Side-chain changes in a minibinder against a bacterial 3-hydroxylacyl-ACP dehydratase

The surface covered by the binder ran across a helix of the target, the strands beside it and neighbouring loops, including the tail of the chain. It offered mostly hydrophobic side chains, with exposed backbone and a few charges among them. The target was a bacterial 3-hydroxylacyl-ACP dehydratase, and the binder was a helical protein of 83 residues.

Target sequence, possibly a single domain: MQLNQKEIEALIPHSGAMSLLNEVLKWDEDHIICLANSHRSKHNPLRYENTLSSVCGVEYAAQAMAVHGALSKGDPDEEPRPGYLASIKNLDLLVSSLDDIESDLMIEAELLMRDKEFLVYQFRVLSEDLNLLSGRAIISIKGSSIN

Starting binder: MTREEKIREMAKKRYEQLKEAMPDASDKEKAEILAWGLLPPVIRMSKEELDLLEEITKELVKDDPEALEEVEEIFEQFRRIRQ

Folding the sequences together gives this model.
């Protein structure tokens, strides 16, 4: 269950340089693992004064969770609902910048809870064996589908 | 446009889009989502711009004390994250 960047861009509202993920390595109903190399791009839209702050990893995680939500439709008769980041708890920034990270980023997200109004994910961003940041995201799915 | 005008237009546009997308969400919930959705641009803001963005965001939700409190709490988190 792998997806390339073209397939990812079809599932989320970002494209071009703002589409940060390169690949979905695997996913199932509760998990997704993605790879990204855009942290090395000088055209990364989150870059500021030539620096990609580690907190930018939250946007990487948000895109991974959005892809997982699009892939993990439960009831095929139910209309898809957009998810909006409503809260982050326990945000732990273990590095200050992603610029020193030469290897690909690995983005892992685990769905901890789903109900009619919210999703709760635990997320981590890593490179090789180095943990870069982690947190718990609360995603509101109360919205309607809007064109 | 001035930098201040760009920041104000961005926040207002996002709030209007959010109100249309989530008409049944409470004002507190909309404020939470608006503020957290601002994290990517916040990364690129000075202290003065962040103060301005908070002021603008609070103006957008000023009629709901719970929403105001939530905006203040989230912007305090933004300031801690940037240290």
């Amino acid at each position: 269950m792998q997806l390339n960047q073209k397939e990812i861009e079809a599932l989320i509202p970002h494209s071009g340089a703002m589409s940060l993920l390169n690949e979905v390595l695997k996913w199932d109903e509760d998990h997704i693992i993605c790879l990204a190399n855009s942290h090395r791009s000088k055209h990364n839209p989150l870059r500021y004064e030539n620096t990609l702050s580690s907190v930018c990893g939250v946007e990487y995680a948000a895109q991974a969770m959005a892809v997982h939500g699009a892939l993990s439709k439960g009831d095929p008769d139910e209309e898809p609902r957009p998810g909006y980041l409503a809260s982050i708890k326990n945000l732990d920034l273990l590095v200050s910048s992603l610029d020193d990270i030469e290897s690909d980023l690995m983005i892992e997200a685990e769905l901890l809870m789903r109900d009619k109004e919210f999703l709760v994910y635990q997320f981590r961003v890593l490179s090789e064996d180095l943990n870069l940041l982690s947190g718990r995201a609360i995603i509101s799915i109360k919205g309607s589908s809007i064109n | 446009m001035t930098r201040e005008e760009k920041i104000r237009e961005m926040a207002k546009k996002r709030y209007e889009q959010l109100k249309e997308a989530m008409p049944d969400a409470s004002d507190k919930e909309k404020a939470e989502i608006l503020a957290w959705g601002l994290l990517p641009p916040v990364i690129r803001m000075s202290k003065e711009e962040l103060d301005l963005l908070e002021e603008i965001t609070k103006e957008l939700v000023k009629d709901d004390p719970e929403a105001l409190e939530e905006v203040e709490e989230i912007f305090e988190q933004f300031r801690r994250i940037r240290q």

All structures and outcomes here were model predictions, and none was tested by experiment. Each mutant carried one change and was compared with the parent, meaning the best design up to that point.

1. I81M changed a residue in binder helix 4, where isoleucine packed against the target's Val55 and Leu91. Applied to the starting design, it yielded a binder predicted to be much tighter. Met81 kept both partners, and elsewhere the binder's Arg44 picked up the target's Leu46. Methionine is longer and more flexible than isoleucine, so it may have fitted the same hydrophobic patch more comfortably. This mutant became the parent.

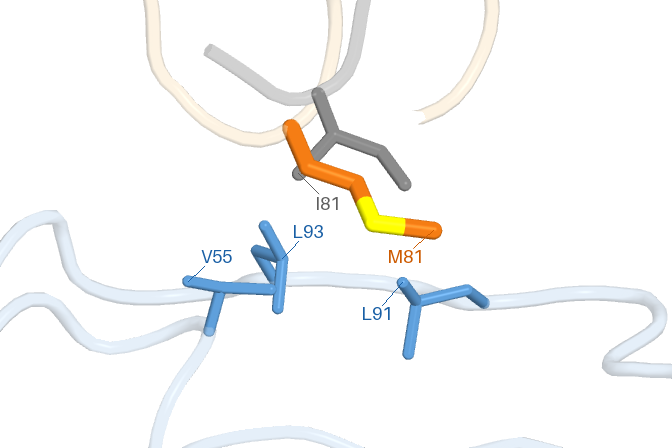
I81M, with the old side chain in gray, the new one in orange and the target's Val55, Leu91 and Leu93 in blue. Throughout, dashed lines are the polar contacts of just the one model drawn; a bond that most other predictions lack is treated as absent in the text.

2. A25R replaced an alanine in a binder loop that had no lasting contact with the target. The predicted outcome was a large loss of affinity. Arg25 lay against the target's Glu117 and hydrogen-bonded to Ser140 and to the backbone of Glu117 and Ile141. However, the binder's Met22 shifted from the target's Lys142 and Gly143 to Ser140 and Ile141, and the salt bridge from binder Glu29 to Lys142 broke. The new bonds apparently did not repay the disturbance.

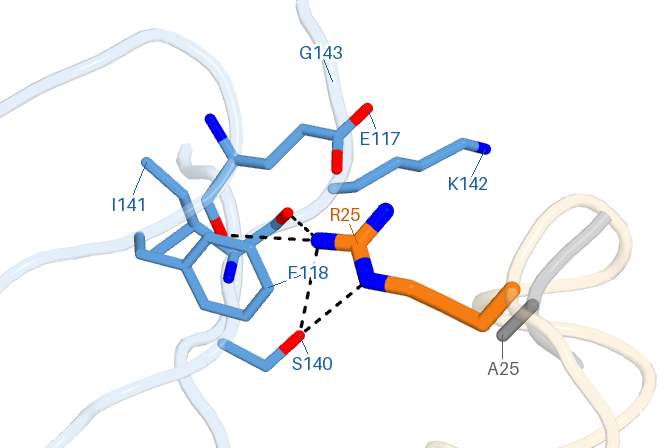
A25R beside the target's Glu117, Phe118 and Ser140 to Gly143.

3. L39A shortened a leucine in binder helix 2 that rested on the target's Val58. According to the prediction, it made the binder far worse at holding the target. The mutant could not be placed with confidence, so its contacts were unknown. Alanine's methyl group probably could not reach the valine, leaving a gap in the hydrophobic packing.

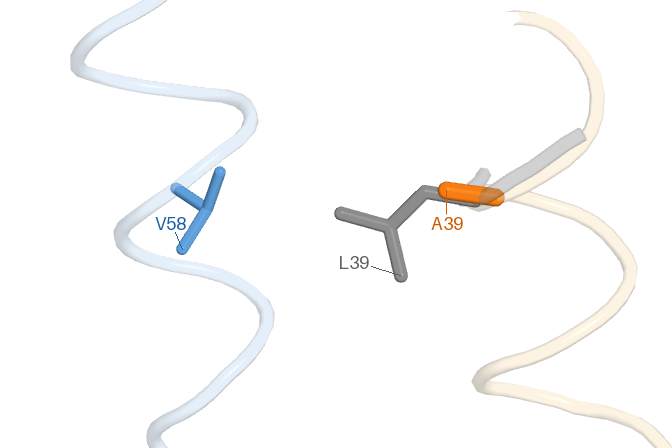
L39A overlaid on the parent's pose, with the target's Val58.

4. E32F put an aromatic ring in binder helix 2, where glutamate only grazed the target's Leu85 and Ala86. Its modelled effect on binding was a probable impairment, and a severe one. No reliable arrangement of the complex emerged. Light contact need not mean spare room, and a bulky hydrophobic group may have been hard to accommodate beside this strand.

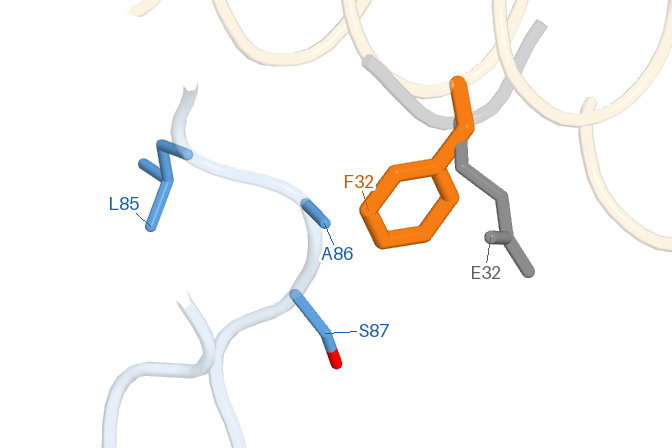
E32F overlaid on the parent's pose, with the target's Leu85, Ala86 and Ser87.

5. R14F exchanged an arginine in binder helix 1 that made no regular contact with the target. Predicted binding increased. Phe14 had no regular contact in this model either, but the binder's Pro40 gained packing on the target's Glu59, and binder Gln77 gained a hydrogen bond to the backbone of the target's Ile88. The benefit seemed indirect, perhaps through the way the binder's helices settled together. The mutant, carrying I81M and R14F, became the parent.

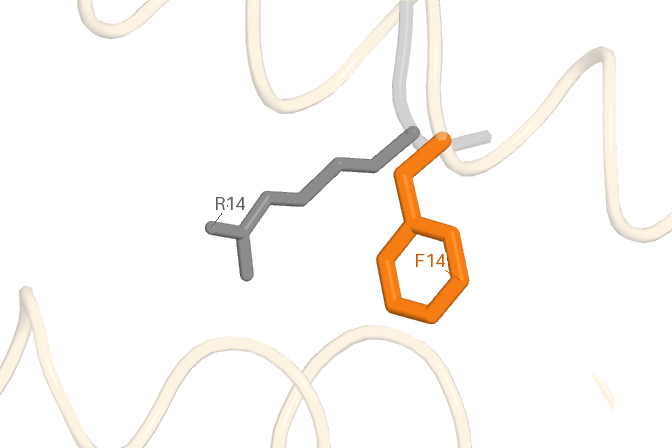
R14F, with no target residue near enough to be drawn.

6. M22F altered a binder loop methionine that lay against the target's Tyr84 and Gly143. When assessed, the mutant was predicted to underperform the parent by a wide margin. Phe22 kept Tyr84 and spread over the target's Ser140, Ile141 and Lys142. The binder's Ala21 switched its backbone hydrogen bond from the target's Ser144 to Gly143, and the salt bridge from binder Glu29 to the target's Lys142 disappeared. The rigid ring seemed to fit only by shifting the loop along the target's tail.

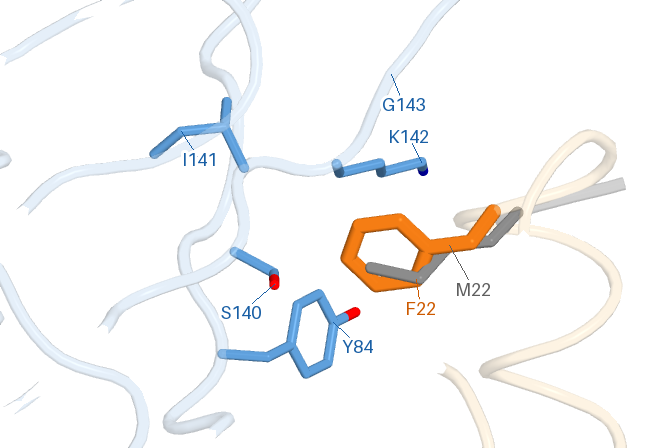
M22F among the target's Tyr84 and Ser140 to Gly143.

7. A25R was tried again, now with Phe14 present and the loop alanine still making no stable contact. It yielded a much looser binder in the prediction. Arg25 made the same bonds to the target's Glu117, Ser140 and Ile141 as before. Binder Met22 again left the target's Gly143, the Glu29 salt bridge again broke, and binder Ala21 also lost its bond to the target's Ser144. The repetition suggested a conflict between arginine and the loop's original seating.

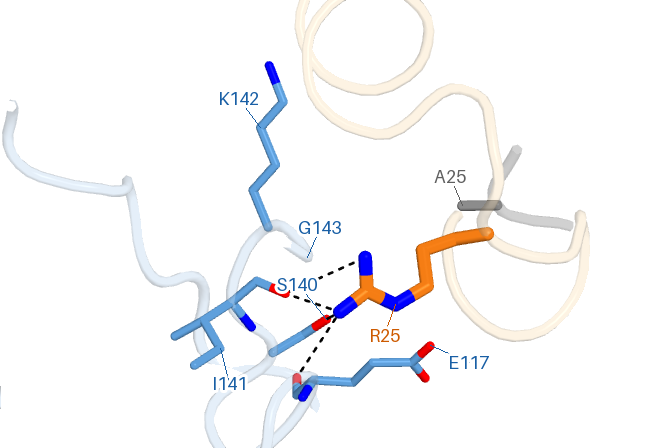
A25R near the target's Glu117 and Ser140 to Gly143.

8. R44I replaced an arginine in binder helix 2 that packed on the target's Leu46 and Tyr48 and hydrogen-bonded to the backbone of Pro45. The prediction was a loss of affinity. Ile44 kept both packing partners, and the binder's Ile43 also reached Leu46, but the hydrogen bond was gone. Arginine probably suited this target loop because its stem could pack while its tip bonded to backbone; isoleucine could do only the first.

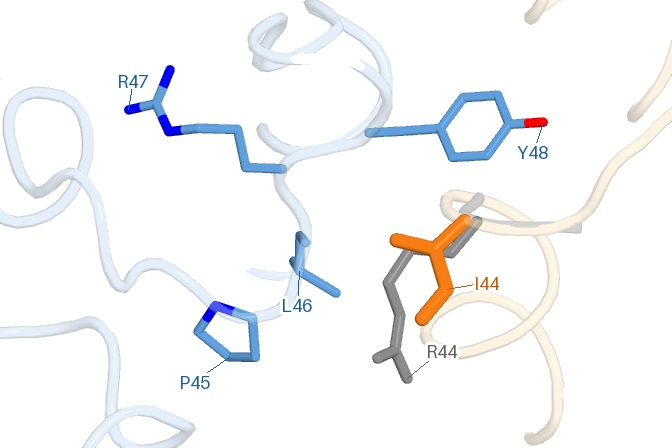
R44I against the target's loop of Pro45, Leu46, Arg47 and Tyr48.

9. E32L returned to the helix 2 glutamate that brushed the target's Leu85 and Ala86. The model made this mutant much worse at holding the target. Leu32 packed on the target's Val58 and Ile88, but with the binder in a different pose, so these contacts were not additions to the parent's interface. Both hydrophobic replacements had now cost the original arrangement, suggesting that it favored a polar, flexible side chain here.

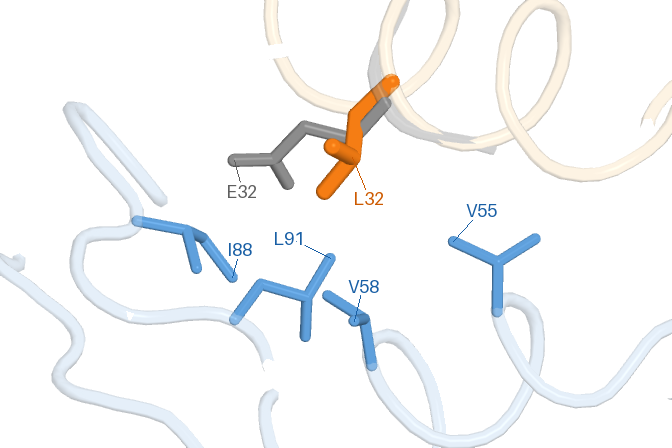
E32L with the parent overlaid on the mutant's pose, near the target's Val55, Val58, Ile88 and Leu91.

10. L18I swapped a leucine in binder helix 1, which had no consistent target contact, for its isomer. The computed effect on binding was a marked impairment. Ile18 made no consistent contact either, yet binder Met22 moved from the target's Gly143 to Ser140, and binder Pro40 lost the target's Met18 and Glu59. Isoleucine branches closer to the backbone than leucine, and the altered shape may have disturbed packing within the binder.

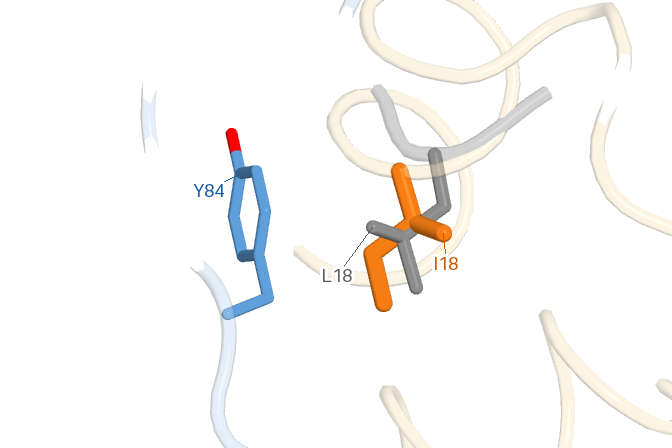
L18I with the target's Tyr84.

11. E20M removed a charge from binder helix 1, at a glutamate with no persistent target contact. Predicted binding decreased sharply, and the model found no trustworthy placement for the mutant. The parent's contacts did not explain this result.

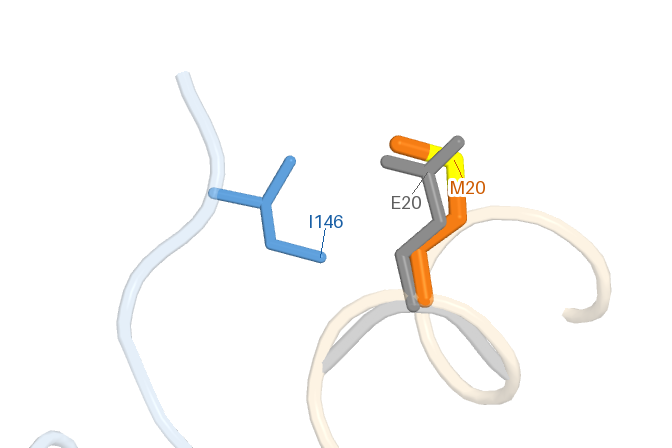
E20M overlaid on the parent's pose, with the target's Ile146.

12. M22S put a small polar residue in place of the binder loop methionine that packed on the target's Tyr84 and Gly143. On assessment, its predicted binding fell far below the parent's, and its position on the target was uncertain. Serine presumably offered too little hydrophobic surface to cover the tyrosine. Taken with M22F, this suggested that the site needed both length and flexibility.

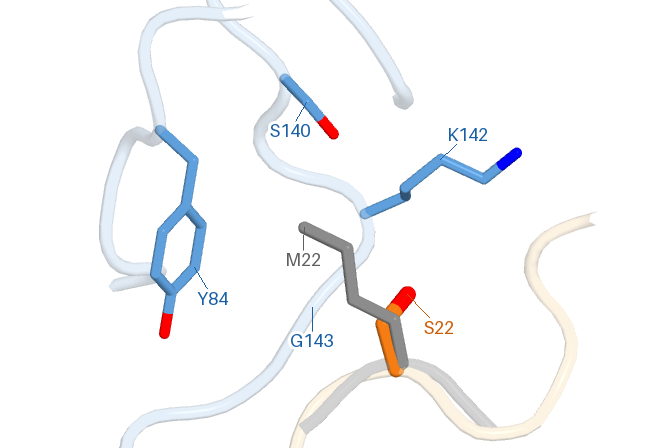
M22S overlaid on the parent's pose, with the target's Tyr84, Ser140, Lys142 and Gly143.

13. Q17F changed a glutamine in binder helix 1 that lightly touched the target's Ile146 and Asn147. It yielded a binder predicted to be looser. Phe17 packed on the target's Tyr84 and Ile146, which looked like sensible hydrophobic pairing, so the contacts did not account for the loss. A polar side chain may simply have suited this edge of the interface better.

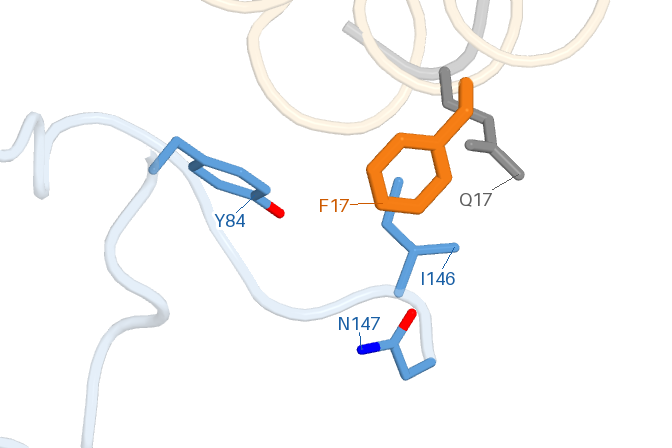
Q17F beside the target's Tyr84, Ile146 and Asn147.

14. I43Y enlarged an isoleucine in binder helix 2 that sat on the target's Val55 and Cys56. The predicted outcome was a steep loss of affinity. Tyr43 kept both partners, added the target's Leu46 and Glu59, and hydrogen-bonded to the Glu59 backbone. Elsewhere, binder Glu29 gained a bond to the target's Ser140, but binder Ala21, Met22 and Pro40 lost the target's Ser144, Gly143 and Met18, respectively. The ring probably acted as a wedge, gaining local contact while unsettling the rest.

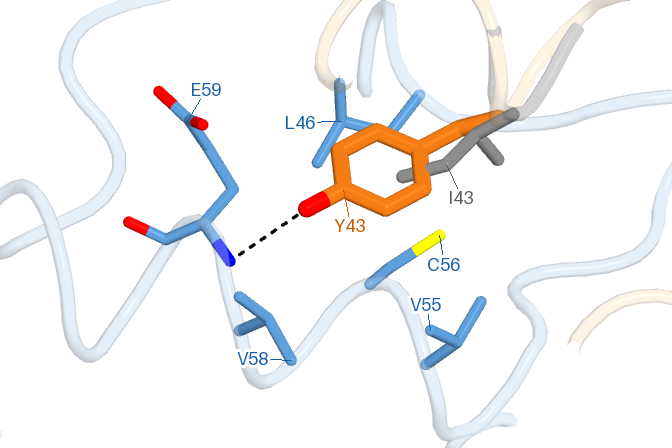
I43Y with the target's Leu46, Val55, Cys56, Val58 and Glu59.

15. M45L replaced a methionine in the binder loop after helix 2, which only just reached the target's Tyr48. According to the prediction, the mutant was far worse at holding the target, and it had no dependable pose. So faint a contact hardly explained the result; the branched leucine may have changed how the loop folded.

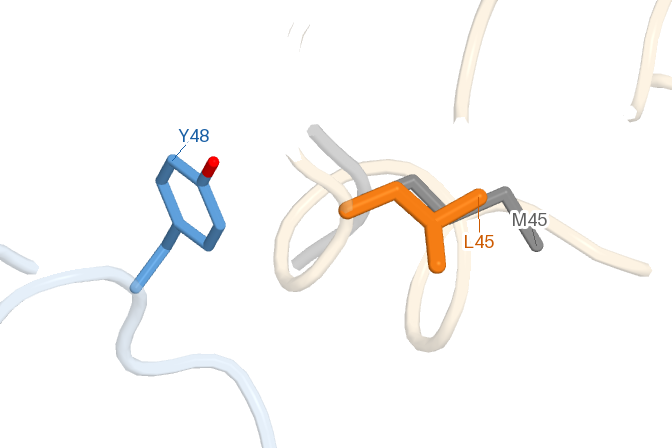
M45L overlaid on the parent's pose, with the target's Tyr48.

16. R82K exchanged one positive side chain for another near the end of binder helix 4, where arginine had no sustained target contact. The modelled effect on binding was a probable improvement. Lys82 made only glancing contact with the target's Val55, too little to explain the gain. Its smaller tip may have sat more easily next to the patch covered by binder Met81. This mutant became the parent.

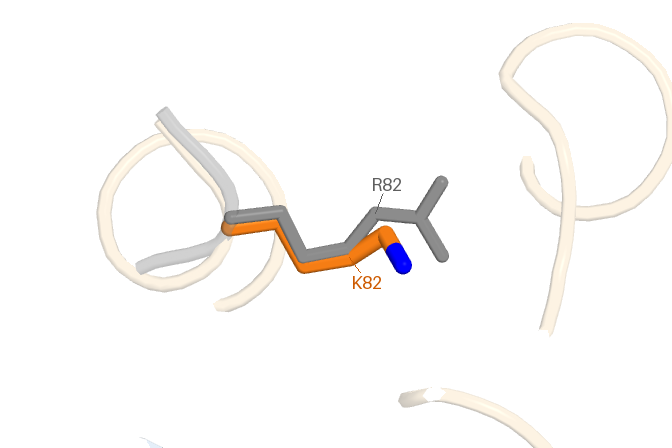
R82K, with no target residue lying close enough to be shown.

17. L18M changed the helix 1 leucine, which in this parent skimmed the target's Ile146. Predicted binding decreased greatly. The new methionine had no stable target contact, binder Phe14 and Gln17 both lost the target's Ile146, and binder Ala21 lost its bond to Ser144. A few contacts appeared elsewhere, including binder Met22 on the target's Ser140, as with L18I. Both results suggested that leucine's particular shape helped position helix 1 and the following loop.

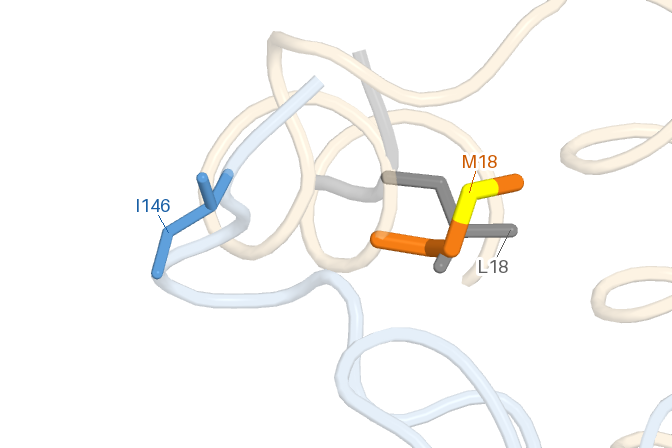
L18M near the target's Ile146.

The best design overall was mutant 16, which carried I81M, R14F and R82K. It was predicted to bind far better than the starting design, and its interface was modelled with confidence.

Final binder: MTREEKIREMAKKFYEQLKEAMPDASDKEKAEILAWGLLPPVIRMSKEELDLLEEITKELVKDDPEALEEVEEIFEQFRRMKQ

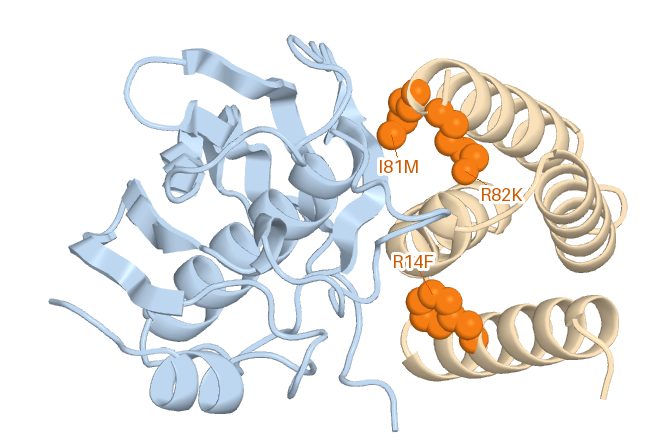
The final complex, with the target in pale blue, the binder in pale orange and the side chains that differ from the start as orange spheres.

On the target's helix, the predictions favored aliphatic side chains of matched size: binder Leu39 on Val58, Ile43 on Val55 and Cys56, and a flexible Met81 on Val55 and Leu91. Along the target's strand from Tyr84 to Ile88, binder Ile33 and Trp36 supplied hydrophobic cover and Gln77 bonded to backbone. Those three were never varied, nor was binder Pro40 on the target's Met18 and Glu59. The target's loop around Leu46 and Tyr48 favored binder Arg44, able both to pack and to donate a hydrogen bond.

At the target's tail, the favored arrangement had binder Met22 across Tyr84, Lys142 and Gly143, Glu29 paired with Lys142, the Ala21 backbone bonded to Ser144, and Phe14 and Gln17 on Ile146. Around the interface, the predictions favored Lys82 and the original Leu18, Glu20, Ala25 and Met45 of the binder. They argued against shrinking binder positions 22 or 39, placing rings at 17, 22 or 43, and making 32 hydrophobic. Above all, they disfavored new local contacts that displaced the binder's existing hold on the target's tail.